# Editing a minibinder against a peptidase A2 domain protein

The surface this binder covered was a patchwork of strands, loops and a stretch of helix, with hydrophobic side chains lying among charged ones. It belonged to a peptidase A2 domain-containing protein from Anaerolineae, and the sequence shown may be just one domain of that protein.

Target: MMLHYADCRSFAAGAASYLYRPAVAGDTTARIMLPVEINRIPILALVDTGAPYVVCTPEIAESLNLDPALALEAAELAWHGKLTGHLYLLPITLKAERGESLPVNATVFVPDAASAAAWAYERRPFVLGLGCLSKIRFAVDFEDDTFYFGRLGQV

Starting 64-residue binder: GARPRKYRIIVTNRRTGEEEIIDVKMPIVEAQKKAVELLKAAPGKVEVDVLNADGKSVLLLASR

Folding the sequences together gives this model.
């Protein structure tokens, strides 16, 4: 079953089941872990509407092998100290179990080598922040552990 | 490209506290996939924690 408005226009194009990261010391809220792909690399991403970017982990950043000439700008991220890196516009696909998968050109923070070496806190491995979430319509059904997603448009 | 790396996957039964430890050498993507498989295959409620070679958690999941 896919979500629709009363006039039969679709709210969402696709839906996926998500998983949980339990509450931990230093982050006392359970978090949604959503299956996504970045550059065809499948990962579980922590959904965080409080994060400004998609935050890439050092291991995934290494695998992306990005062309530095494609960076949008240098950036800093305050996360247990200061992390430095660059912002990139990269495709992230929300993988549907029902309906259609949704590719999004997301703003992704990619840590530089110095920040990767200093990466000390790993309870937030890959963060799906507003760099992606602000570009979609989404809803969460906590009863069925389902994340619904759709294109932004004229709705 | 992800290189194979050593991971320790710890499956903890939430009711009893009993642990199963599975050591693997594989790319992070495959370790995460195995963690999800272990979570879904468990007969009861568990936590699944994936530790890297430095003993730091790179993924933690729980049953609801």
């Amino acid at each position: 079953m896919m979500l629709h408005y009363a006039d039969c226009r679709s709210f969402a194009a696709g839906a996926a089941s998500y998983l949980y990261r339990p509450a931990v010391a230093g982050d006392t809220t359970a978090r949604i872990m959503l299956p996504v792909e970045i550059n065809r690399i499948p990962i579980l991403a922590l959904v965080d509407t409080g994060a400004p970017y998609v935050v890439c982990t050092p291991e995934i950043a290494e695998s992306l092998n990005l062309d530095p000439a494609l960076a949008l700008e240098a950036a800093e991220l305050a996360w247990h100290g200061k992390l430095t890196g660059h912002l990139y516009l990269l495709p992230i696909t929300l993988k549907a179990e029902r309906g259609e998968s949704l590719p999004v050109n997301a703003t992704v923070f990619v840590p530089d080598a110095a920040s990767a070496a200093a990466w000390a806190y790993e309870r937030r491995p890959f963060v799906l922040g507003l760099g992606c979430l602000s570009k979609i319509r989404f809803a969460v059904d906590f009863e069925d552990d389902t994340f619904y997603f759709g294109r932004l448009g004229q709705v | 490209g992800a290189r194979p790396r050593k991971y320790r996957i710890i499956v903890t039964n939430r009711r009893t506290g009993e642990e199963e430890i599975i050591d693997v050498k594989m790319p992070i993507v495959e370790a995460q996939k195995k963690a999800v498989e272990l979570l879904k295959a468990a007969p009861g409620k568990v936590e699944v924690d994936v530790l890297n070679a430095d003993g730091k958690s790179v993924l933690l999941l729980a049953s609801r």

Every structure and every effect on binding described here came from computation, not experiment.

At the start, the binder's helix lay against the target's Leu19, Pro42 and Glu59. Its last strand ran beside the target's Tyr20, and arginines near its two ends paired with the target's Glu62 and Asp145. A script chose the edits, applying each set to the best design so far, called the parent.

Design 1. G1S+V36L+R64V seemed to leave predicted affinity about where it was. In the binder's tail, Arg64 had hydrogen-bonded to the target's Tyr20 and Phe142 backbone and formed a salt bridge with Asp145; valine only rested against Tyr20. The binder's helix residue 36 moved from the target's Leu19 to Leu44, and its Ser1 gained a backbone hydrogen bond to the target's Asn65. Gains may have offset losses, and the parent stayed.

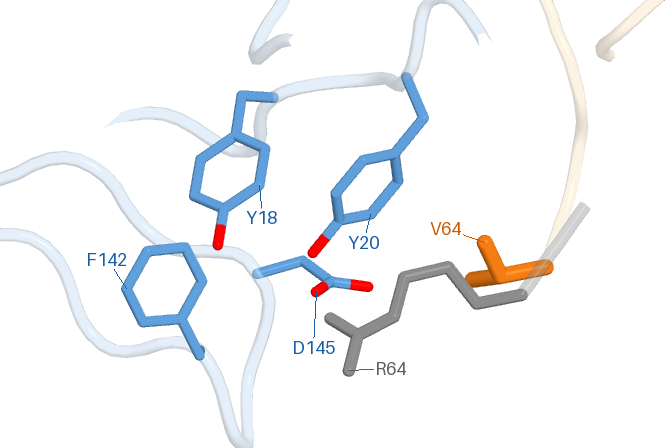
R64V near the target's Tyr18, Tyr20, Phe142 and Asp145, with the old side chain gray, the new one orange and target residues blue. The close-ups each come from a single predicted structure, whose polar contacts are dashed; the text follows the consensus of the predictions, so the two can differ.

Design 2. In the D49T+S57Y+L60Y variant, modelled binding was weaker than in the parent. The binder's Tyr57 lay against the target's Val24 and Arg123, while Tyr60 kept leucine's contacts with Arg21 and Pro22 and also reached Val24. Binder position 49 lost a faint touch on the target's Arg123. The added contacts did not explain the decline, though two large rings may have been awkward so close together.

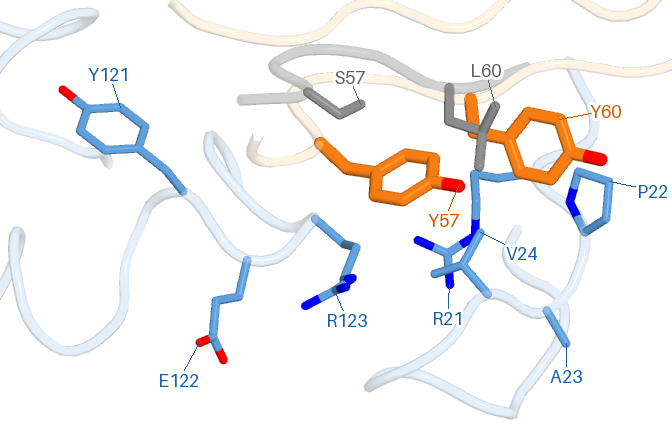
L60Y and S57Y beside the target's Arg21 to Val24 and Tyr121 to Arg123.

Design 3. For G1A+R5E+L61F, predicted binding moved in no clear direction. On the binder's first strand, reversing the charge of Arg5 removed its salt bridge to the target's Glu62. On the last strand, Phe61 still met the target's Leu19 and Leu44 but lost Met33, which leucine had reached. The binder's Ala1 hardly engaged, while its Arg14 gained a hydrogen bond to the target's Tyr20, perhaps compensating. The parent was retained.

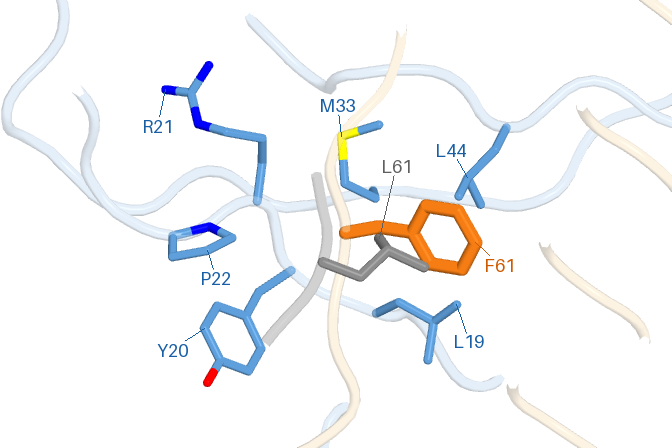
L61F among the target's Leu19 to Pro22, Met33 and Leu44.

Design 4. M26I+E30D+A31V appeared to leave computed affinity essentially unchanged. These binder positions, one in the second strand and two in the helix, made no lasting contact with the target before or after. That probably explained why the edits mattered so little, and none was kept.

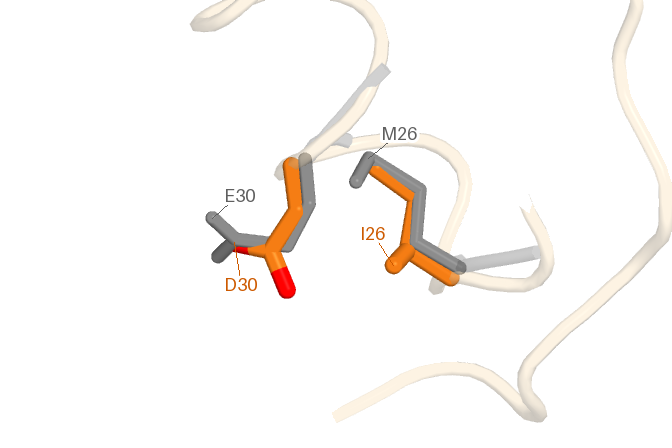
M26I and E30D, with no target residue near enough to draw.

Design 5. With Q32H+S57F+L59A, binding was expected to be far weaker than the parent's, and the binder could not be placed reliably. Its Leu59 had rested on the target's Leu44, with Gln32 grazing Ile43 and Leu44, and Ser57 grazing Glu122 and Arg123. Changing two neighbors of the target's Leu44 at once may have unsettled that hydrophobic patch, but no single edit could be blamed.

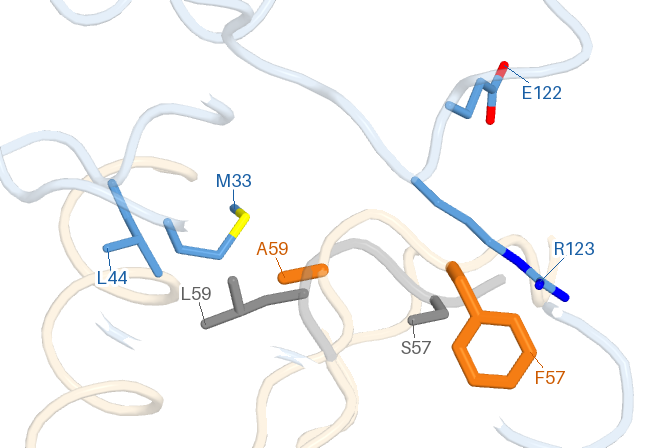
S57F and L59A with the target's Met33, Leu44, Glu122 and Arg123.

Design 6. G1S+L60E+R64Q sent predicted binding sharply downward. The binder's Glu60 kept the contacts with the target's Arg21 and Pro22, reached Val24 and formed a salt bridge with Arg123. Gln64, however, gave up arginine's polar network and merely brushed the target's Asp145, while Ser1 stayed peripheral. Design 1 had lost that network without harm, so the contacts did not fully account for this drop.

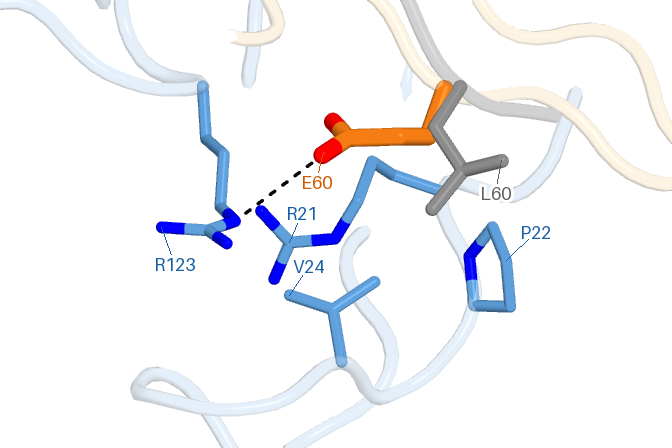
L60E beside the target's Arg21, Pro22, Val24 and Arg123.

Design 7. G1M+E20T+K56D seemed to leave modelled affinity much as it was. The binder's first residue remained at the fringe, its position 20 stayed clear of the target, and its loop residue 56 lost only glancing contact with the target's Ala120 and Glu122. Little was at stake, apparently, and the parent stood.

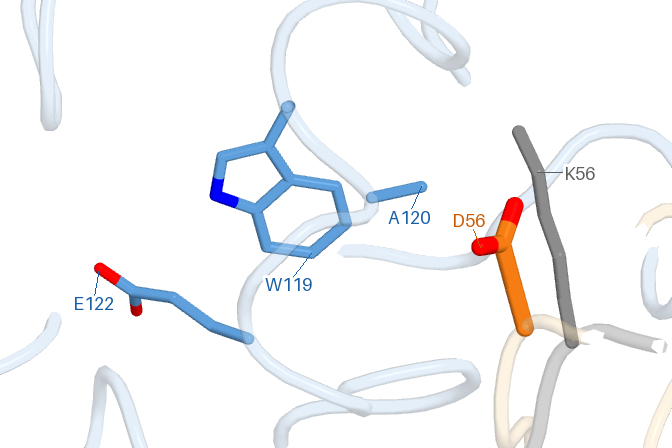
K56D near the target's Trp119, Ala120 and Glu122.

Design 8. In the K33M+E47Q+L60D variant, predicted binding was stronger, and this became the parent. In the binder's helix, Lys33 had made no stable contact, whereas methionine settled onto the target's Pro42 and Leu44, a good match for a flexible hydrophobic chain. The binder's Asp60 traded the target's Pro22 for Val24, kept Arg21 and formed a salt bridge with Arg123. Binder position 47 still only skimmed the target's Pro22. Both the methionine and the aspartate were plausible contributors, though a similar bridge had not rescued design 6.

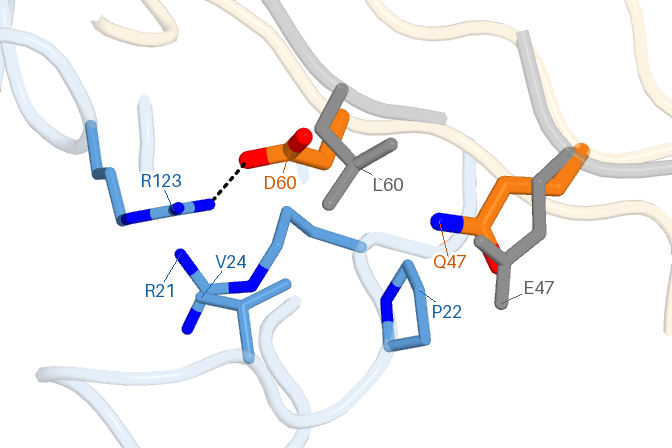
L60D and E47Q with the target's Arg21, Pro22, Val24 and Arg123.

Design 9. For V36L+L61W+R64V, computed binding fell steeply, and no trustworthy arrangement emerged. The binder's Leu61 had nestled among the target's Leu19, Met33 and Leu44, with Val36 also on Leu19 and Arg64 paired with Asp145. V36L and R64V had been tolerated in design 1, so the bulky tryptophan was the likeliest cause, although the parent had changed since then.

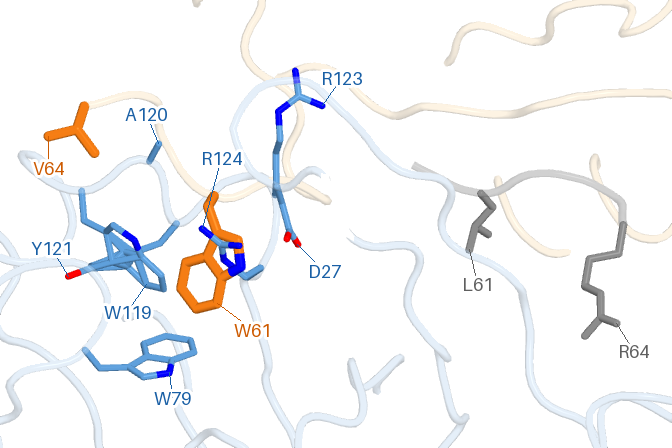
L61W and R64V laid onto the parent's pose, with the target's Asp27, Trp79, Trp119 to Tyr121, Arg123 and Arg124.

Design 10. L39Q+L61S+R64Q appeared to leave predicted affinity far lower, again without a dependable model of the complex. A small, polar serine at binder position 61 would be a poor substitute for leucine against the target's Leu19, Met33 and Leu44. The binder also gave up Arg64, with its bridge to the target's Asp145, and Leu39, which had only brushed Leu19, so the blame could not be apportioned.

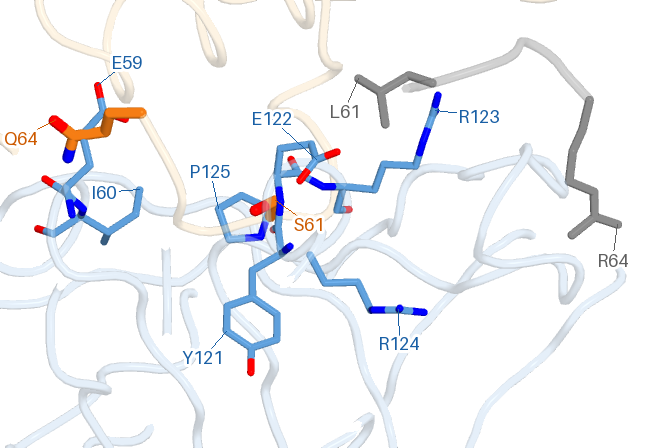
L61S and R64Q laid onto the parent's pose, with the target's Glu59, Ile60 and Tyr121 to Pro125.

Design 11. With R5M+L39W+L61F, modelled binding was much weaker than the parent's, and the binder's placement was uncertain. Its Arg5 had bridged to the target's Glu59 and Glu62, which methionine could not do. Binder positions 39 and 61 both bordered the target's Leu19, and two aromatic rings there may have been too much. Design 3 had tolerated Phe61 and the loss of Arg5, pointing to the tryptophan or the combination.

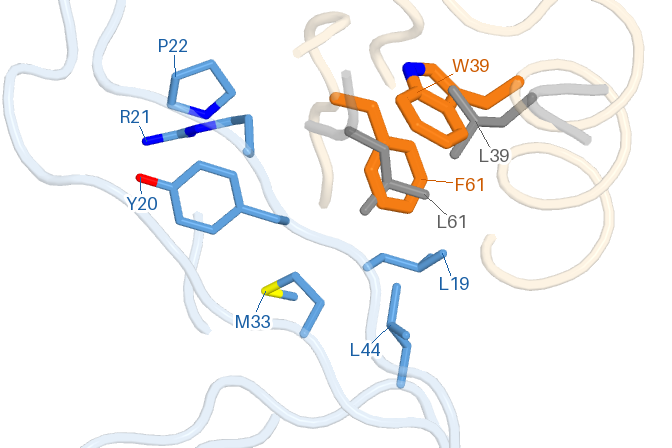
L61F and L39W beside the target's Leu19 to Pro22, Met33 and Leu44.

Design 12. K45P+V58I+L59V moved predicted binding upward, and all three edits passed into the new parent. The binder's Pro45, like the lysine before it, sat in a loop without engaging the target. Its Ile58 still lay on the target's Glu122 but lost a backbone hydrogen bond there, and Val59 nearly let go of the target's Leu44. The gains came elsewhere: the binder's Gln32 pressed against that leucine and hydrogen-bonded to its backbone, and Ile28 reached the target's Pro125. The smaller valine may have let the helix settle closer.

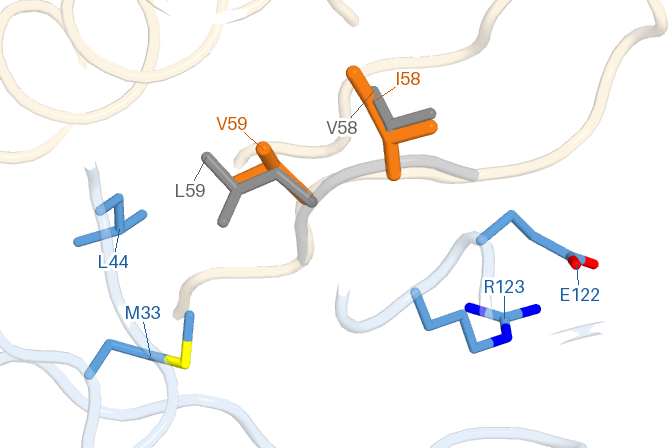
V58I and L59V with the target's Met33, Leu44, Glu122 and Arg123.

Design 13. V29A+S57E+R64L seemed to leave computed affinity lower. The binder's Val29 had fitted against the target's Ile41, Ile60 and Ser63, a largely hydrophobic spot that alanine could only graze. Leu64 stayed against the target's Tyr20 and Asp145 but made none of arginine's polar bonds, while Glu57 preserved the backbone pairing with the target's Arg123. The binder's Tyr7 also lost a hydrogen bond to the target's Glu59. Looser helix packing was one plausible cause.

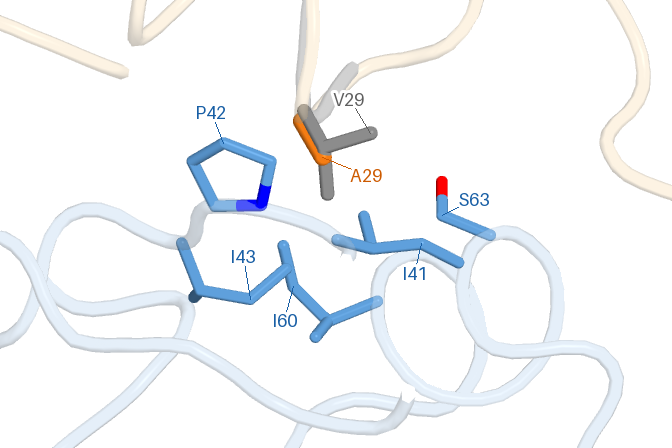
V29A facing the target's Ile41, Pro42, Ile43, Ile60 and Ser63.

Design 14. In the R5K+S57N+A62S variant, binding was predicted to be weaker than in the parent. The binder's Lys5 kept the salt bridge to the target's Glu59 but not to Glu62, and Asn57 touched the target's Arg123 without the backbone hydrogen bond. Ser62 reproduced alanine's contacts with the target's Tyr20 and Pro22, while the binder's Ile28 slipped off Pro125. Several small losses may have added up.

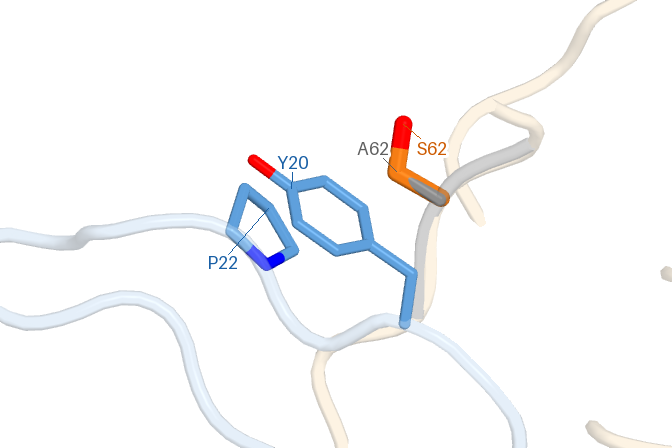
A62S next to the target's Tyr20 and Pro22.

Design 15. For I28L+V36N+R64K, the modelled change in binding was a large decline. In the binder's helix, Leu28 held the target's Glu59 and Ile60 but lost Pro125, and polar Asn36 kept Leu44 but lost Leu19. The binder's Lys64 retained the bonds to the target's Asp145 and Phe142 while leaving Tyr18 and Tyr20. The binder's Leu61 also parted from the target's Met33, suggesting a general loosening of the hydrophobic center.

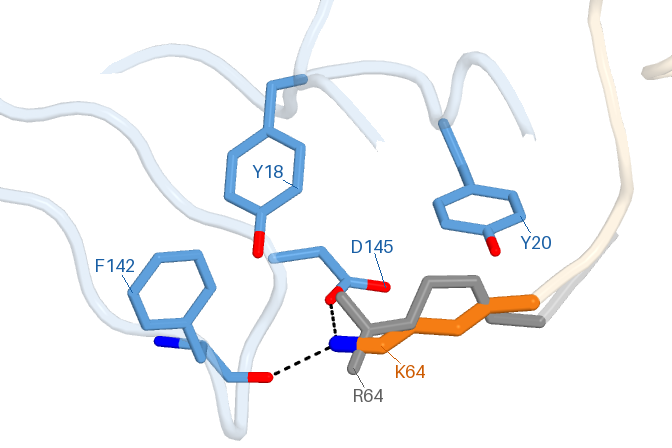
R64K among the target's Tyr18, Tyr20, Phe142 and Asp145.

Design 16. M33L+D60L+L61E appeared to leave predicted affinity much lower, with no convincing docked position. The binder's Glu61 would put a charge where leucine had met the target's Leu19, Met33 and Leu44, probably at considerable cost. The other edits removed the binder's salt bridge to the target's Arg123 and replaced the methionine lying across Pro42, Ile43 and Leu44, so they may have contributed.

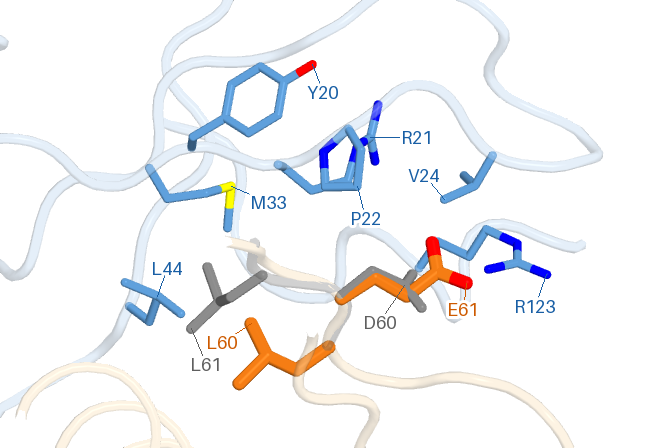
L61E and D60L laid onto the parent's pose, with the target's Tyr20 to Pro22, Val24, Met33, Leu44 and Arg123.

Design 17. With G1D+Q32S+S57H, binding was expected to be about as strong as in the parent, which was kept. The binder's Ser32 lost glutamine's hydrogen bond to the target's Leu44, and His57 rested on the target's Arg123 without the backbone pairing. In exchange, the binder's Asp1 made a backbone hydrogen bond to the target's Asn65, and its Val59 regained Leu44. Neither lost bond seemed indispensable.

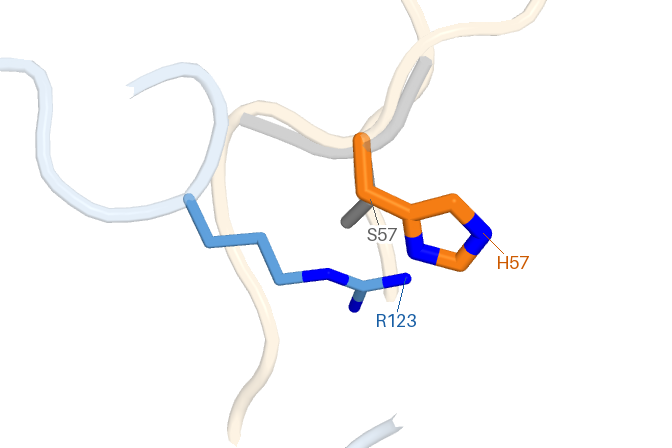
S57H beside the target's Arg123.

Design 18. R3L+L61F+A62D took computed binding steeply down. The binder's Phe61 again missed the target's Met33. Its Asp62 kept the backbone hydrogen bond to the target's Tyr20 but no longer packed against that residue, and binder position 3 skimmed the target's Glu62 as before. The binder's Asp60 gained a bridge to the target's Arg21 and left Val24, hinting that the strand had shifted unfavorably.

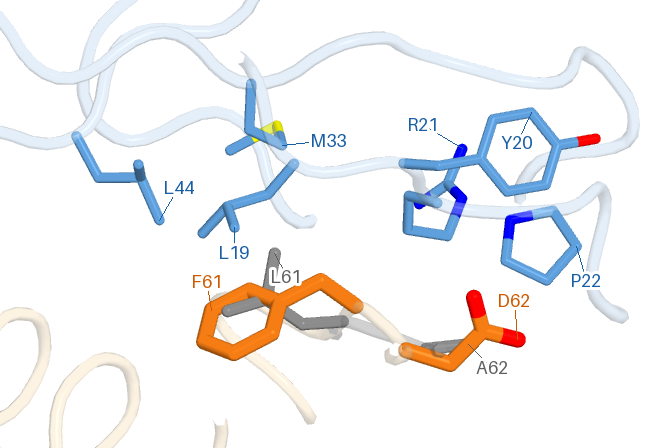
L61F and A62D with the target's Leu19 to Pro22, Met33 and Leu44.

Design 19. S57F+L61F+S63K seemed to leave predicted affinity far lower. The binder's Phe57 kept the pairing with the target's Arg123 and added contact with Glu122, while Lys63 lost a faint touch on the target's Tyr20. Phe61 once more missed the target's Met33, and the binder's Asp60 shifted as in design 18. Phenylalanine at 61 was the shared suspect, but design 3 suggested that any cost depended on its surroundings.

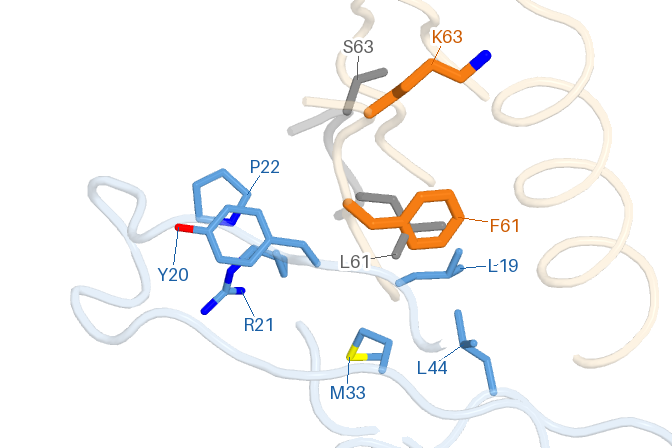
L61F and S63K near the target's Leu19 to Pro22, Met33 and Leu44.

The best overall was design 12, carrying K33M+E47Q+L60D from design 8 along with K45P+V58I+L59V. Its predicted binding was far better than the starting binder's, and its interface was modelled with confidence.

Final binder: GARPRKYRIIVTNRRTGEEEIIDVKMPIVEAQMKAVELLKAAPGPVQVDVLNADGKSIVDLASR

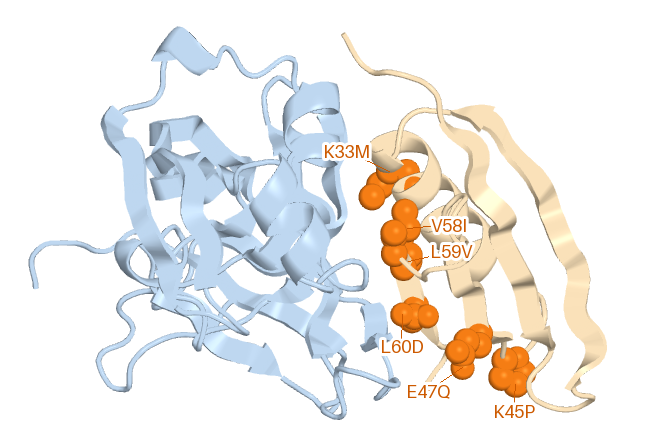
The final complex, with the target pale blue, the binder pale orange and side chains that differ from the start as orange spheres.

For this target, the predictions favored a closely fitted hydrophobic center. That meant leucine at binder position 61, against the target's Leu19, Met33 and Leu44, supported by the binder's helix: Ile28 and Val29 around the target's Ile60, Met33 across Pro42 to Leu44, and a medium-sized hydrophobic residue at 36. Valine was enough at binder position 59.

Around that center, they favored complementary charges, with the binder's Asp60 at the target's Arg123, Arg5 at Glu59 and Glu62, and Arg64 at Asp145, although each arginine was once replaced without a net cost. A small alanine at binder position 62 suited the backbone pairing with the target's Tyr20.

The predictions argued most strongly against polar, charged or very large side chains at binder position 61, where even phenylalanine was risky. Designs that shrank the binder's Val29, made position 36 polar or put aspartate at 62 also fared worse. Since edits always came in groups, these preferences remained inferences about computed binding.